Substitutions in a minibinder against an Acidobacteriota DUF2378 family protein

The surface covered by the binder combined several helices, a little strand, the N-terminal tail and some loops of the target, a DUF2378 family protein from an Acidobacteriota bacterium (possibly one domain of it). The 94-residue minibinder met it with its first helix and four strands. All structures and binding outcomes here came from prediction, and none was measured in an assay.

Target sequence: MPPTGLLSPVDWFASIEVCMANVKGSVLRSRVDFVEKKFGREQLDQVLGSFSKKDRYTLERGLLPAQWYPFALGERLEKAILQVLGEEGRSIFMELGRRSATYNLAGVHKVFVRAGDPHHLLSRAPAIYQLYYDTGSRTYEKTGENSCRLITSNSEAFSDGDCLTVMGWHERAVEMCAGRDVSIQHPRCRARGDAVCEYLISWNLESIEGDT

Starting binder: DEDLDEKRDRFEEKADEVAALIIAYALDNGYSITSVKFRAFTPDDRFWAILRFRVNGKVFYVVLTGPDDFDDDDDDFDIYLFTDGGELVLIRLN

Modelled complex:
Amino acid sequence: MPPTGLLSPVDWFASIEVCMANVKGSVLRSRVDFVEKKFGREQLDQVLGSFSKKDRYTLERGLLPAQWYPFALGERLEKAILQVLGEEGRSIFMELGRRSATYNLAGVHKVFVRAGDPHHLLSRAPAIYQLYYDTGSRTYEKTGENSCRLITSNSEAFSDGDCLTVMGWHERAVEMCAGRDVSIQHPRCRARGDAVCEYLISWNLESIEGDT
Amino acid sequence: DEDLDEKRDRFEEKADEVAALIIAYALDNGYSITSVKFRAFTPDDRFWAILRFRVNGKVFYVVLTGPDDFDDDDDDFDIYLFTDGGELVLIRLN
Repeated sequence: MPPTGLLSPVDWFASIEVCMANVKGSVLRSRVDFVEKKFGREQLDQVLGSFSKKDRYTLERGLLPAQWYPFALGERLEKAILQVLGEEGRSIFMELGRRSATYNLAGVHKVFVRAGDPHHLLSRAPAIYQLYYDTGSRTYEKTGENSCRLITSNSEAFSDGDCLTVMGWHERAVEMCAGRDVSIQHPRCRARGDAVCEYLISWNLESIEGDT
Repeated sequence: DEDLDEKRDRFEEKADEVAALIIAYALDNGYSITSVKFRAFTPDDRFWAILRFRVNGKVFYVVLTGPDDFDDDDDDFDIYLFTDGGELVLIRLN
């Protein structure tokens, strides 16, 4: 039976769809939690000190992992982290990306992992992107046997910290598919004023069969 | 005593897993996916998740709902499949 209060799925999406860019709460929640864990409560208080009472409450106690929040809130959180913690704060976005990939690809997204075949996972990155962002799109292009290009376009959900998180996520994802010496370059970035975010990813593979 | 936030997190993780399985199935079978949307909410004291897919140009909705009562201790949920016209096509129980 359809849910009470839902006339149809079409009506639900028509009533929910908004032009503003949004991001899943799990993204914001992981950032807040990691700042507290790595740097302590006093530093988190300083990071949150510029937020309104409502926004601070949302970030500390009200984040629901699968709900959607304005990306602008996440961008303000990122800026606050960098302002309070400086370059050490910047490094946490790469680490957050790597931890997120480890958690997701060992759990809910493990179906995308194929050992020895990073391209299998990376070609699914466009669909995975849409589970976390409600604006823009990501494309995948195989550029070599052990390399690819990802492009994120038409998104209002961009920031320097988000780009670093994306880099960390894909670095770890390729490692989980048995890639080694992973290189990720970010030659074009919306946060730097370019038209798109472009990621160039390359890796090496060890032979899994008969190579000893 | 499991609280409501923990139950919500587990339901939403299940919904994410279902989304990943559908994406993987479609792509493994050569279908084209051009859009995926996911929303979760809690009307009427139940957990709900709605997935919208555009696969080979056609829109489908997959709706997951948790137990009728938040106090239920198991992870049972219902899955509904709808066409883009909103007609129910399939009910699966897990």

Substitutions are always in the binder. Each candidate was made from the parent, the best design up to that point, and compared with it.

1. E12R, D28F and R52H replaced a hydrogen bond to the backbone of target Ala66, a salt bridge to target Arg124 and a contact with target Phe13. Computed binding was far weaker, and the parent stayed. No reliable placement emerged, so blame could not be assigned, though losing both acidic groups may have been costly.

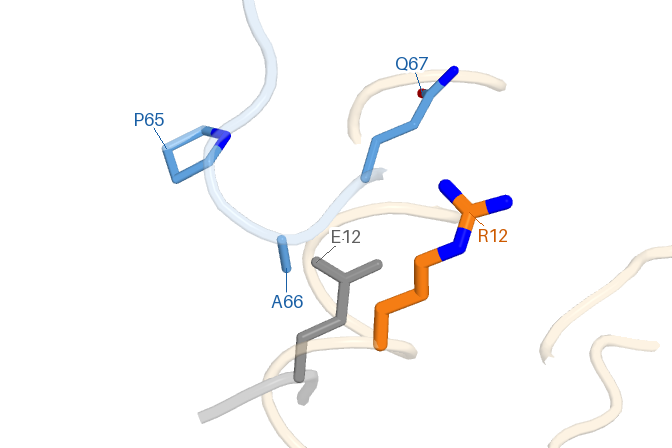
E12R near target Pro65, Ala66 and Gln67, with the old side chain gray, the new one orange and target residues blue. Each close-up shows one of several predicted models, with close polar atoms joined by dashes; the discussion ignores those that don't recur across predictions.

2. V36I changed a first-strand valine that lay against target Leu131 and made a backbone hydrogen bond to target Gln130. With it in place, predicted binding rose, and this became the parent. Isoleucine kept the bond and rested on target Ala127 and Gln130. Its extra carbon probably improved the fit while preserving the beta branching that suits a strand.

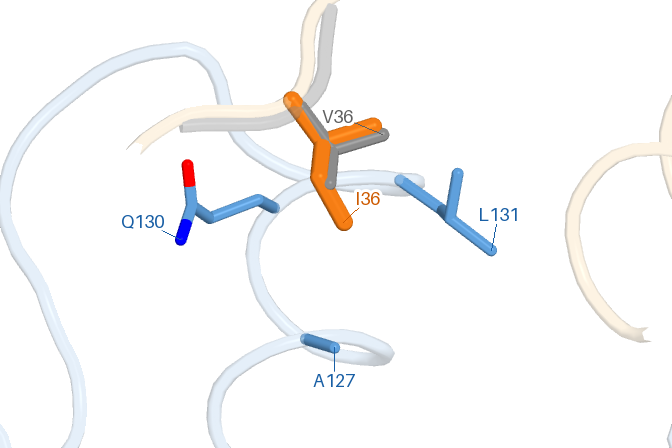
V36I with target Ala127, Gln130 and Leu131.

3. E13D, E17R and D44F came together. Binder Glu13 had hydrogen-bonded to target Tyr103 and touched target Val108, Glu17 had grazed that valine, and Asp44 had no lasting contact. Relative to the parent, this was predicted to bind worse, and it was dropped. Arg17 met target Val108 and Phe44 reached target Pro3, but Asp13 lost the hydrogen bond, plausibly because it was too short.

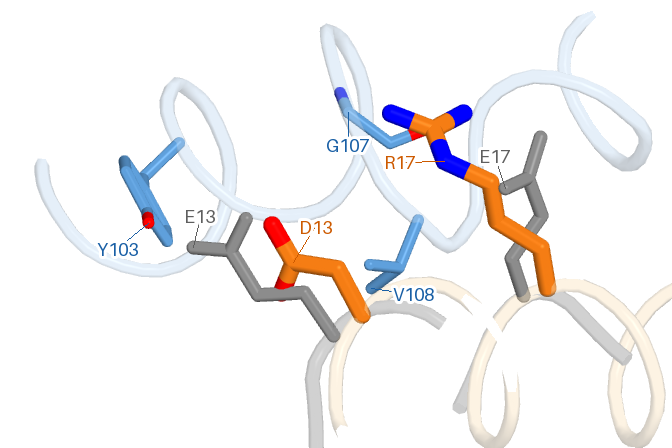
E13D and E17R with target Tyr103, Gly107 and Val108.

4. E17D, K37R and F82L altered residues touching target Val108 (faintly), Phe13 and Pro9, respectively. The variant's predicted grip was far looser than before, and it was discarded. The complex was too uncertain to show why such conservative changes did so much together.

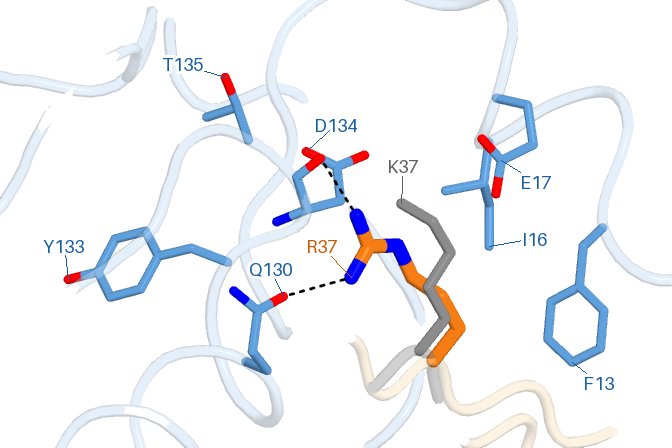
K37R with nearby target residues, including Phe13, Ile16, Gln130 and Asp134.

5. I36M, A40Q and P43G changed the isoleucine against target Ala127 and Gln130, an alanine skimming target Ala66 and Gln67, and a loop proline with no regular partner. Given these, the binder was expected to bind worse, so the parent stood. Met36 traded target Ala127 for Leu131 and lost the backbone bond, while Gln40 only brushed target Ile16 and Trp68. Binder Asp9 and Glu12 also lost their links to target Arg29 and Ala66, suggesting a shifted helix.

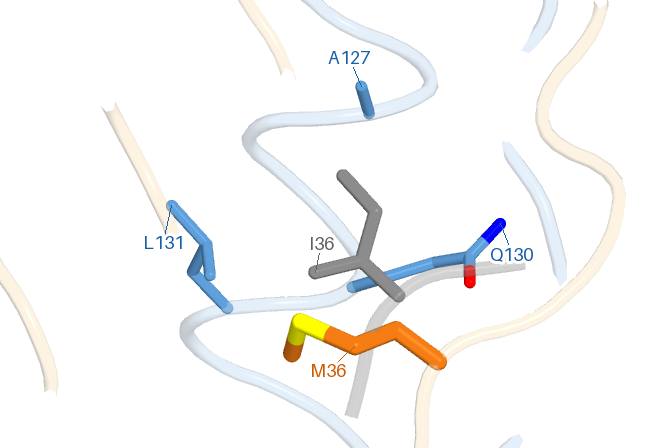
I36M with target Ala127, Gln130 and Leu131.

6. D9E, F38L and W48V involved the salt bridge to target Arg29, a phenylalanine against target Lys24 and Ala66, and a tryptophan against target Pro3 and Trp12. Computed binding was essentially unaltered, and none was kept. Glu9 held the bridge and added target Pro65, Leu38 retained only its backbone bond to target Trp68, and Val48 still touched target Trp12. New hydrogen bonds elsewhere may have offset the lost packing.

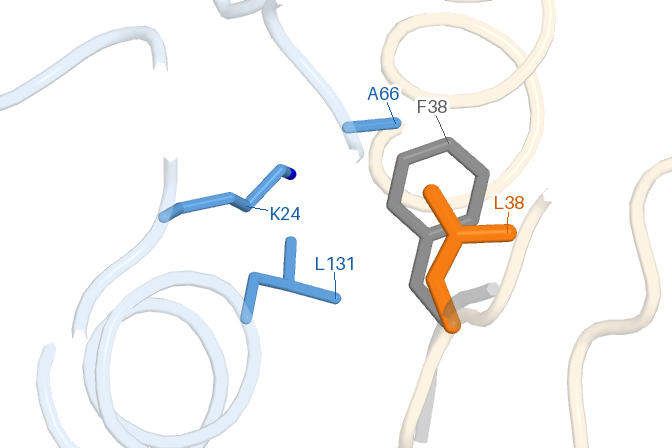
F38L with target Lys24, Ala66 and Leu131.

7. L21H replaced a helix leucine resting on target Val111. With histidine in place, predicted binding stayed level, and the parent was retained. The ring touched the same valine, so this spot apparently tolerated some polarity.

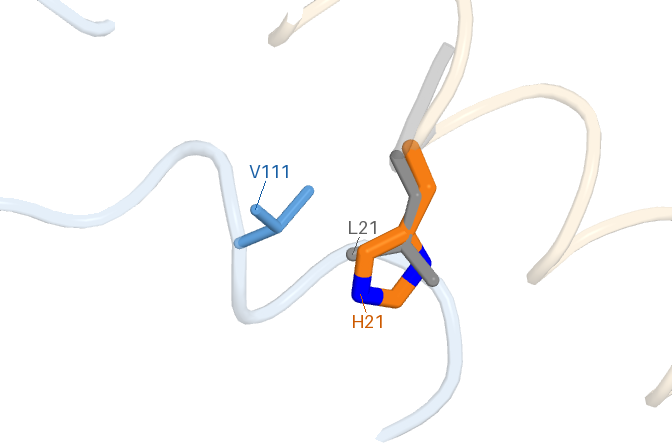
L21H beside target Val111.

8. A24M, S35T and F38W enlarged an alanine against target Val111 and Phe112, a serine just reaching target Gln130, and the phenylalanine by target Lys24 and Ala66. Relative to the parent, this was predicted to bind far worse, and it was set aside. Yet Met24 added target His120 and Arg124, and Thr35 made a backbone bond to target Gln130, although Trp38 lost target Ala66. The contacts did not explain so large a drop; crowding was one possibility.

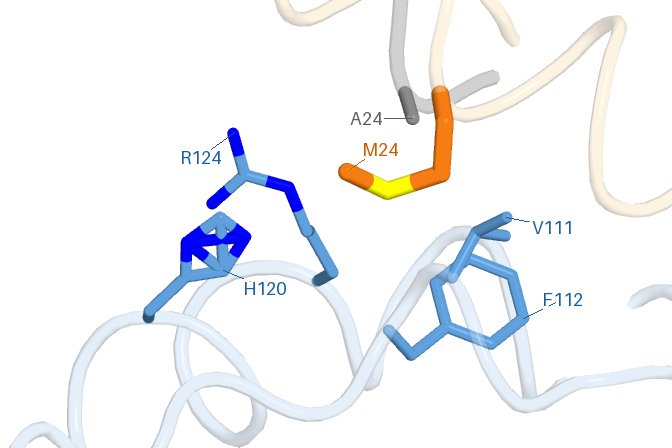
A24M with target Val111, Phe112, His120 and Arg124.

9. E13I alone removed the glutamate that bonded to target Tyr103 and touched target Val108. The modelled grip was far looser than before, and the parent stayed. No dependable complex was found. Isoleucine cannot hydrogen-bond through its side chain, and together with candidate 3 this suggested a need for both length and polarity.

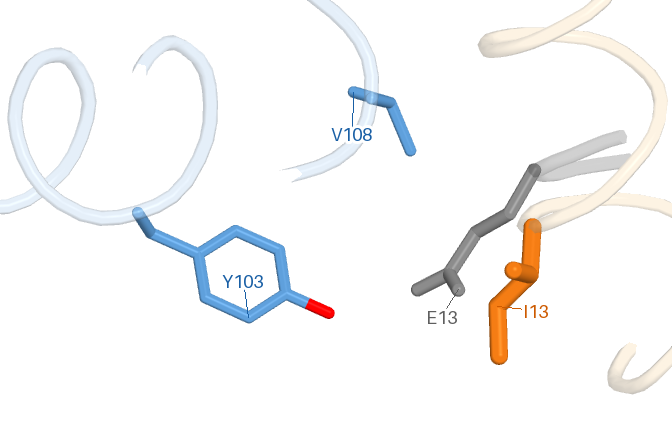
E13I with target Tyr103 and Val108.

10. R8H, T34R and F82L changed residues touching target Leu64, Gln130 (lightly) and Pro9. Given these, the binder was expected to bind far worse, and they were rejected. Its position could not be trusted. F82L also appeared in candidate 4, which made it a suspect, but it was never tested alone.

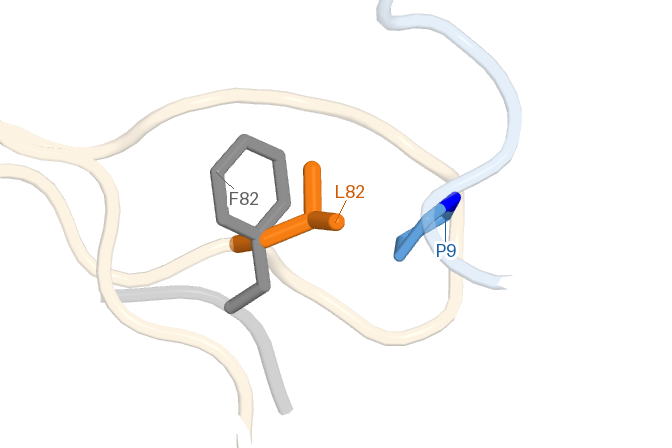
F82L beside target Pro9.

11. L21F, I23L and I36A altered the leucine on target Val111, an isoleucine among target Phe112, Ala127 and Leu131, and the isoleucine by target Ala127 and Gln130. Computed binding was far weaker, so the parent remained. No credible binding arrangement resulted. Reshaping one isoleucine and truncating the other may have spoiled their shared packing around target Ala127.

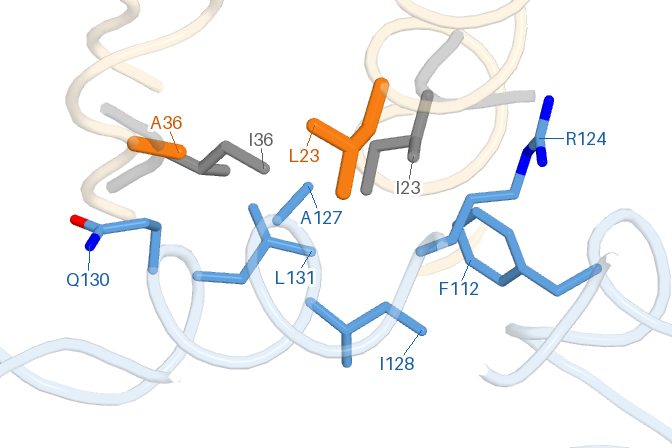
I23L and I36A with target residues including Phe112, Ala127, Gln130 and Leu131.

12. R46W replaced a loop arginine that had no persistent target contact. With it in place, predicted binding stayed level, and it was not adopted. The tryptophan lay against target Met1 and Pro2, but a chain end is often mobile and perhaps offered little to hold.

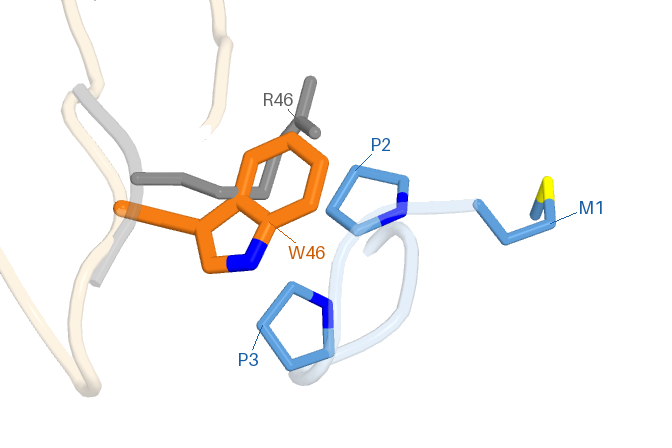
R46W with target Met1, Pro2 and Pro3.

13. D5F, A20S and V63I changed a helix aspartate without a steady partner, an alanine against target Phe112, and a strand valine against target Trp12. Relative to the parent, this was predicted to bind better, and all were carried forward. Phe5 covered the target loop from Arg61 to Leu64. Ser20 hydrogen-bonded to target His109 and the Val108 backbone, Ile63 kept the valine's contact, and binder Glu13 gained a salt bridge to target Arg29. Both the new nonpolar cover and the polar bonds could have helped.

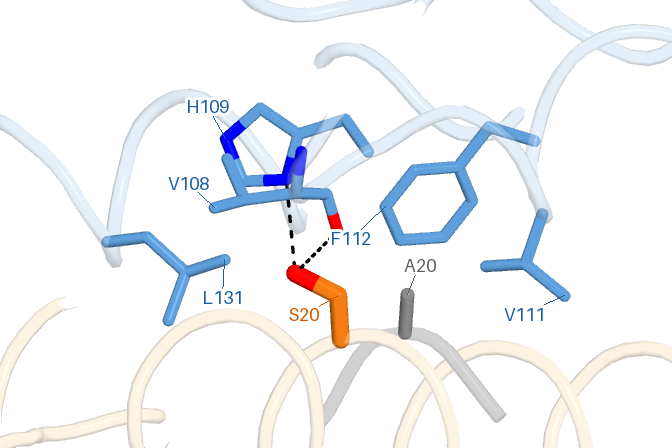
A20S with target Val108, His109, Val111, Phe112 and Leu131.

14. L27N replaced a helix leucine lying along target Arg124. The predicted grip was looser than before, and the leucine stayed. Asparagine still touched the arginine, but the backbone bond from binder Ser35 to target Gln130 disappeared. A short polar side chain probably covered the arginine's carbon stem less well.

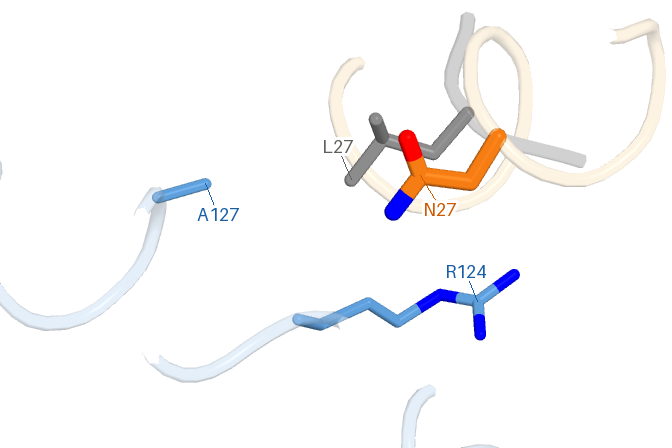
L27N with target Arg124 and Ala127.

15. D16F, F41K and W48V replaced a salt bridge to target Lys24 and two aromatics against target Trp12, with binder Trp48 also touching the target's N-terminal tail. Given these, the binder was expected to bind better, and it became the parent. Phe16 settled among target Lys24, Pro65, Ala66, Val108, Leu131 and Tyr132, while Lys41 and Val48 both touched target Trp12. The backbone bond of binder Phe38 moved from target Trp68 to Lys24. Filling that largely nonpolar pocket plausibly outweighed the lost bridge, though no substitution was isolated.

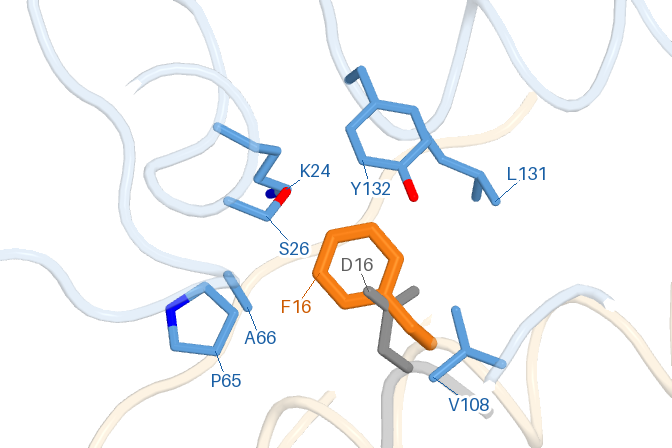
D16F with target residues including Lys24, Pro65, Ala66, Val108, Leu131 and Tyr132.

16. R8Q, D9E and I50A changed the arginine on target Leu64, the aspartate by target Arg29 and Pro65, and an isoleucine against target Pro9, Trp12 and Phe13. Computed binding was about the same, and the parent was kept. Gln8 and Glu9 preserved their contacts, and Ala50 gave up only target Pro9, which may explain the tolerance. Binder Glu13 lost its salt bridge without evident cost.

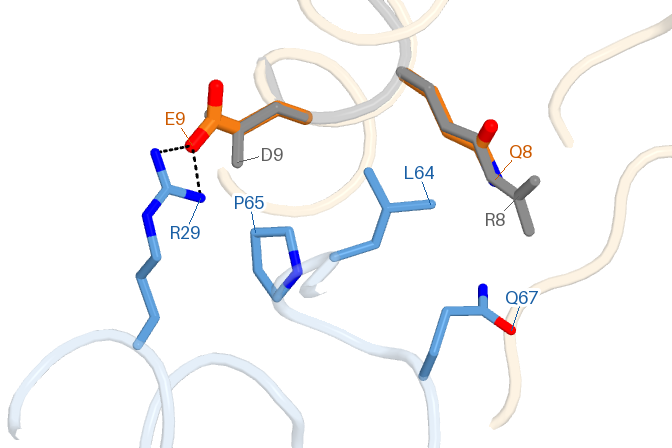
D9E and R8Q with target Arg29, Leu64, Pro65 and Gln67.

17. E2K, L27Y and I63L altered a glutamate with no stable contact, the leucine on target Arg124, and an isoleucine by now only grazing target Pro9. With these in place, predicted binding stayed level, and none was carried forward. Lys2 found no partner, and Leu63 skimmed target Pro2 and Pro3. Tyr27 bonded to the backbone of target Ser123 and still lay on Arg124, its ring perhaps supplying the cover that asparagine had lacked.

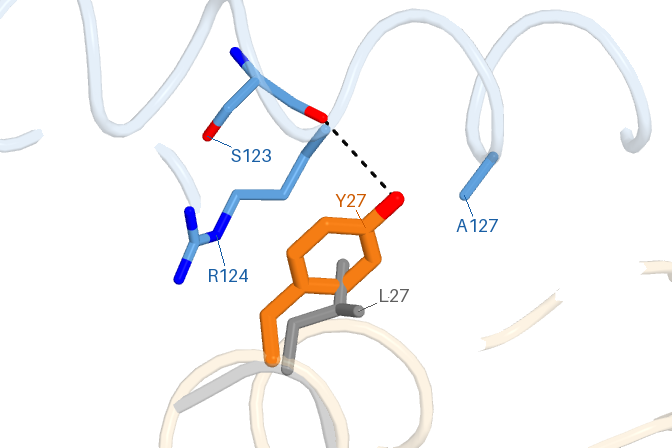
L27Y with target Ser123, Arg124 and Ala127.

18. F38G, I50V and Y61F trimmed the phenylalanine on target Lys24 and Ala66, the isoleucine on target Pro9, Trp12 and Phe13, and a tyrosine on target Pro9, Val10 and Phe13. Relative to the parent, this was predicted to bind worse, and it was dropped. Val50 and Phe61 kept their partners. Gly38 made backbone bonds to target Lys24 and Trp68 but had no side chain to pack, which, with its flexibility, made it the likeliest cause.

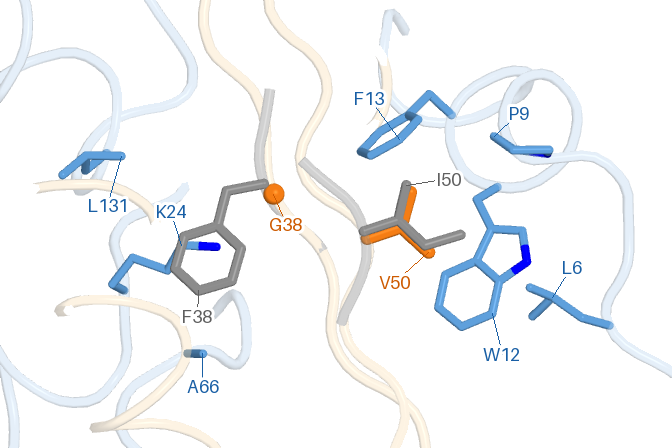
F38G and I50V with target residues including Pro9, Trp12, Phe13, Lys24 and Ala66.

The best design was candidate 15, carrying D5F, D16F, A20S, V36I, F41K, W48V and V63I. It was predicted to bind far better than the start, with a confidently modelled interface.

Final binder: DEDLFEKRDRFEEKAFEVASLIIAYALDNGYSITSIKFRAKTPDDRFVAILRFRVNGKVFYVILTGPDDFDDDDDDFDIYLFTDGGELVLIRLN

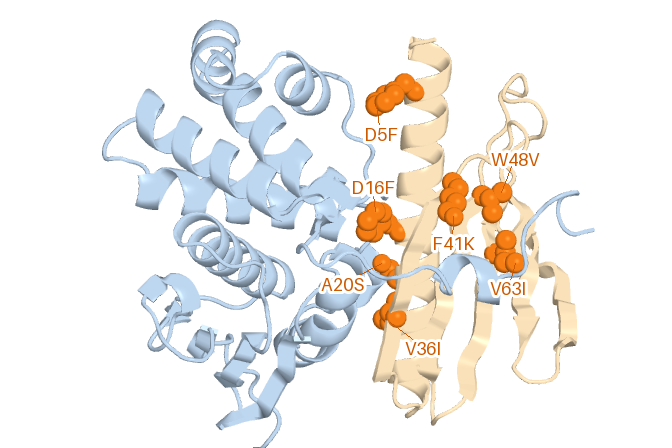
The whole final complex, with the target pale blue, the binder pale orange and side chains that differ from the start as orange spheres.

For this target, the predictions favored a helix offering an aromatic at binder position 5 for the target's Arg61 to Leu64 loop, another at 16 for the pocket by target Val108 and Tyr132, and serine at 20 for target His109, although each arrived with other substitutions. Single changes gave firmer support for isoleucine over valine at 36, glutamate over isoleucine at 13, and leucine over asparagine at 27. The favored design also kept acids at binder positions 9, 12 and 28, facing target Arg29, the Ala66 backbone and Arg124, and largely nonpolar sheet contacts over target Pro9, Trp12 and Phe13.

Binder positions 21 and 46 tolerated change without predicted gain. The predictions argued against a short or nonpolar residue at 13 and a small polar one at 27. Less certainly, since these came in groups, they disfavored methionine at 24, alanine or methionine at 36, glycine or tryptophan at 38, and leucine at 82.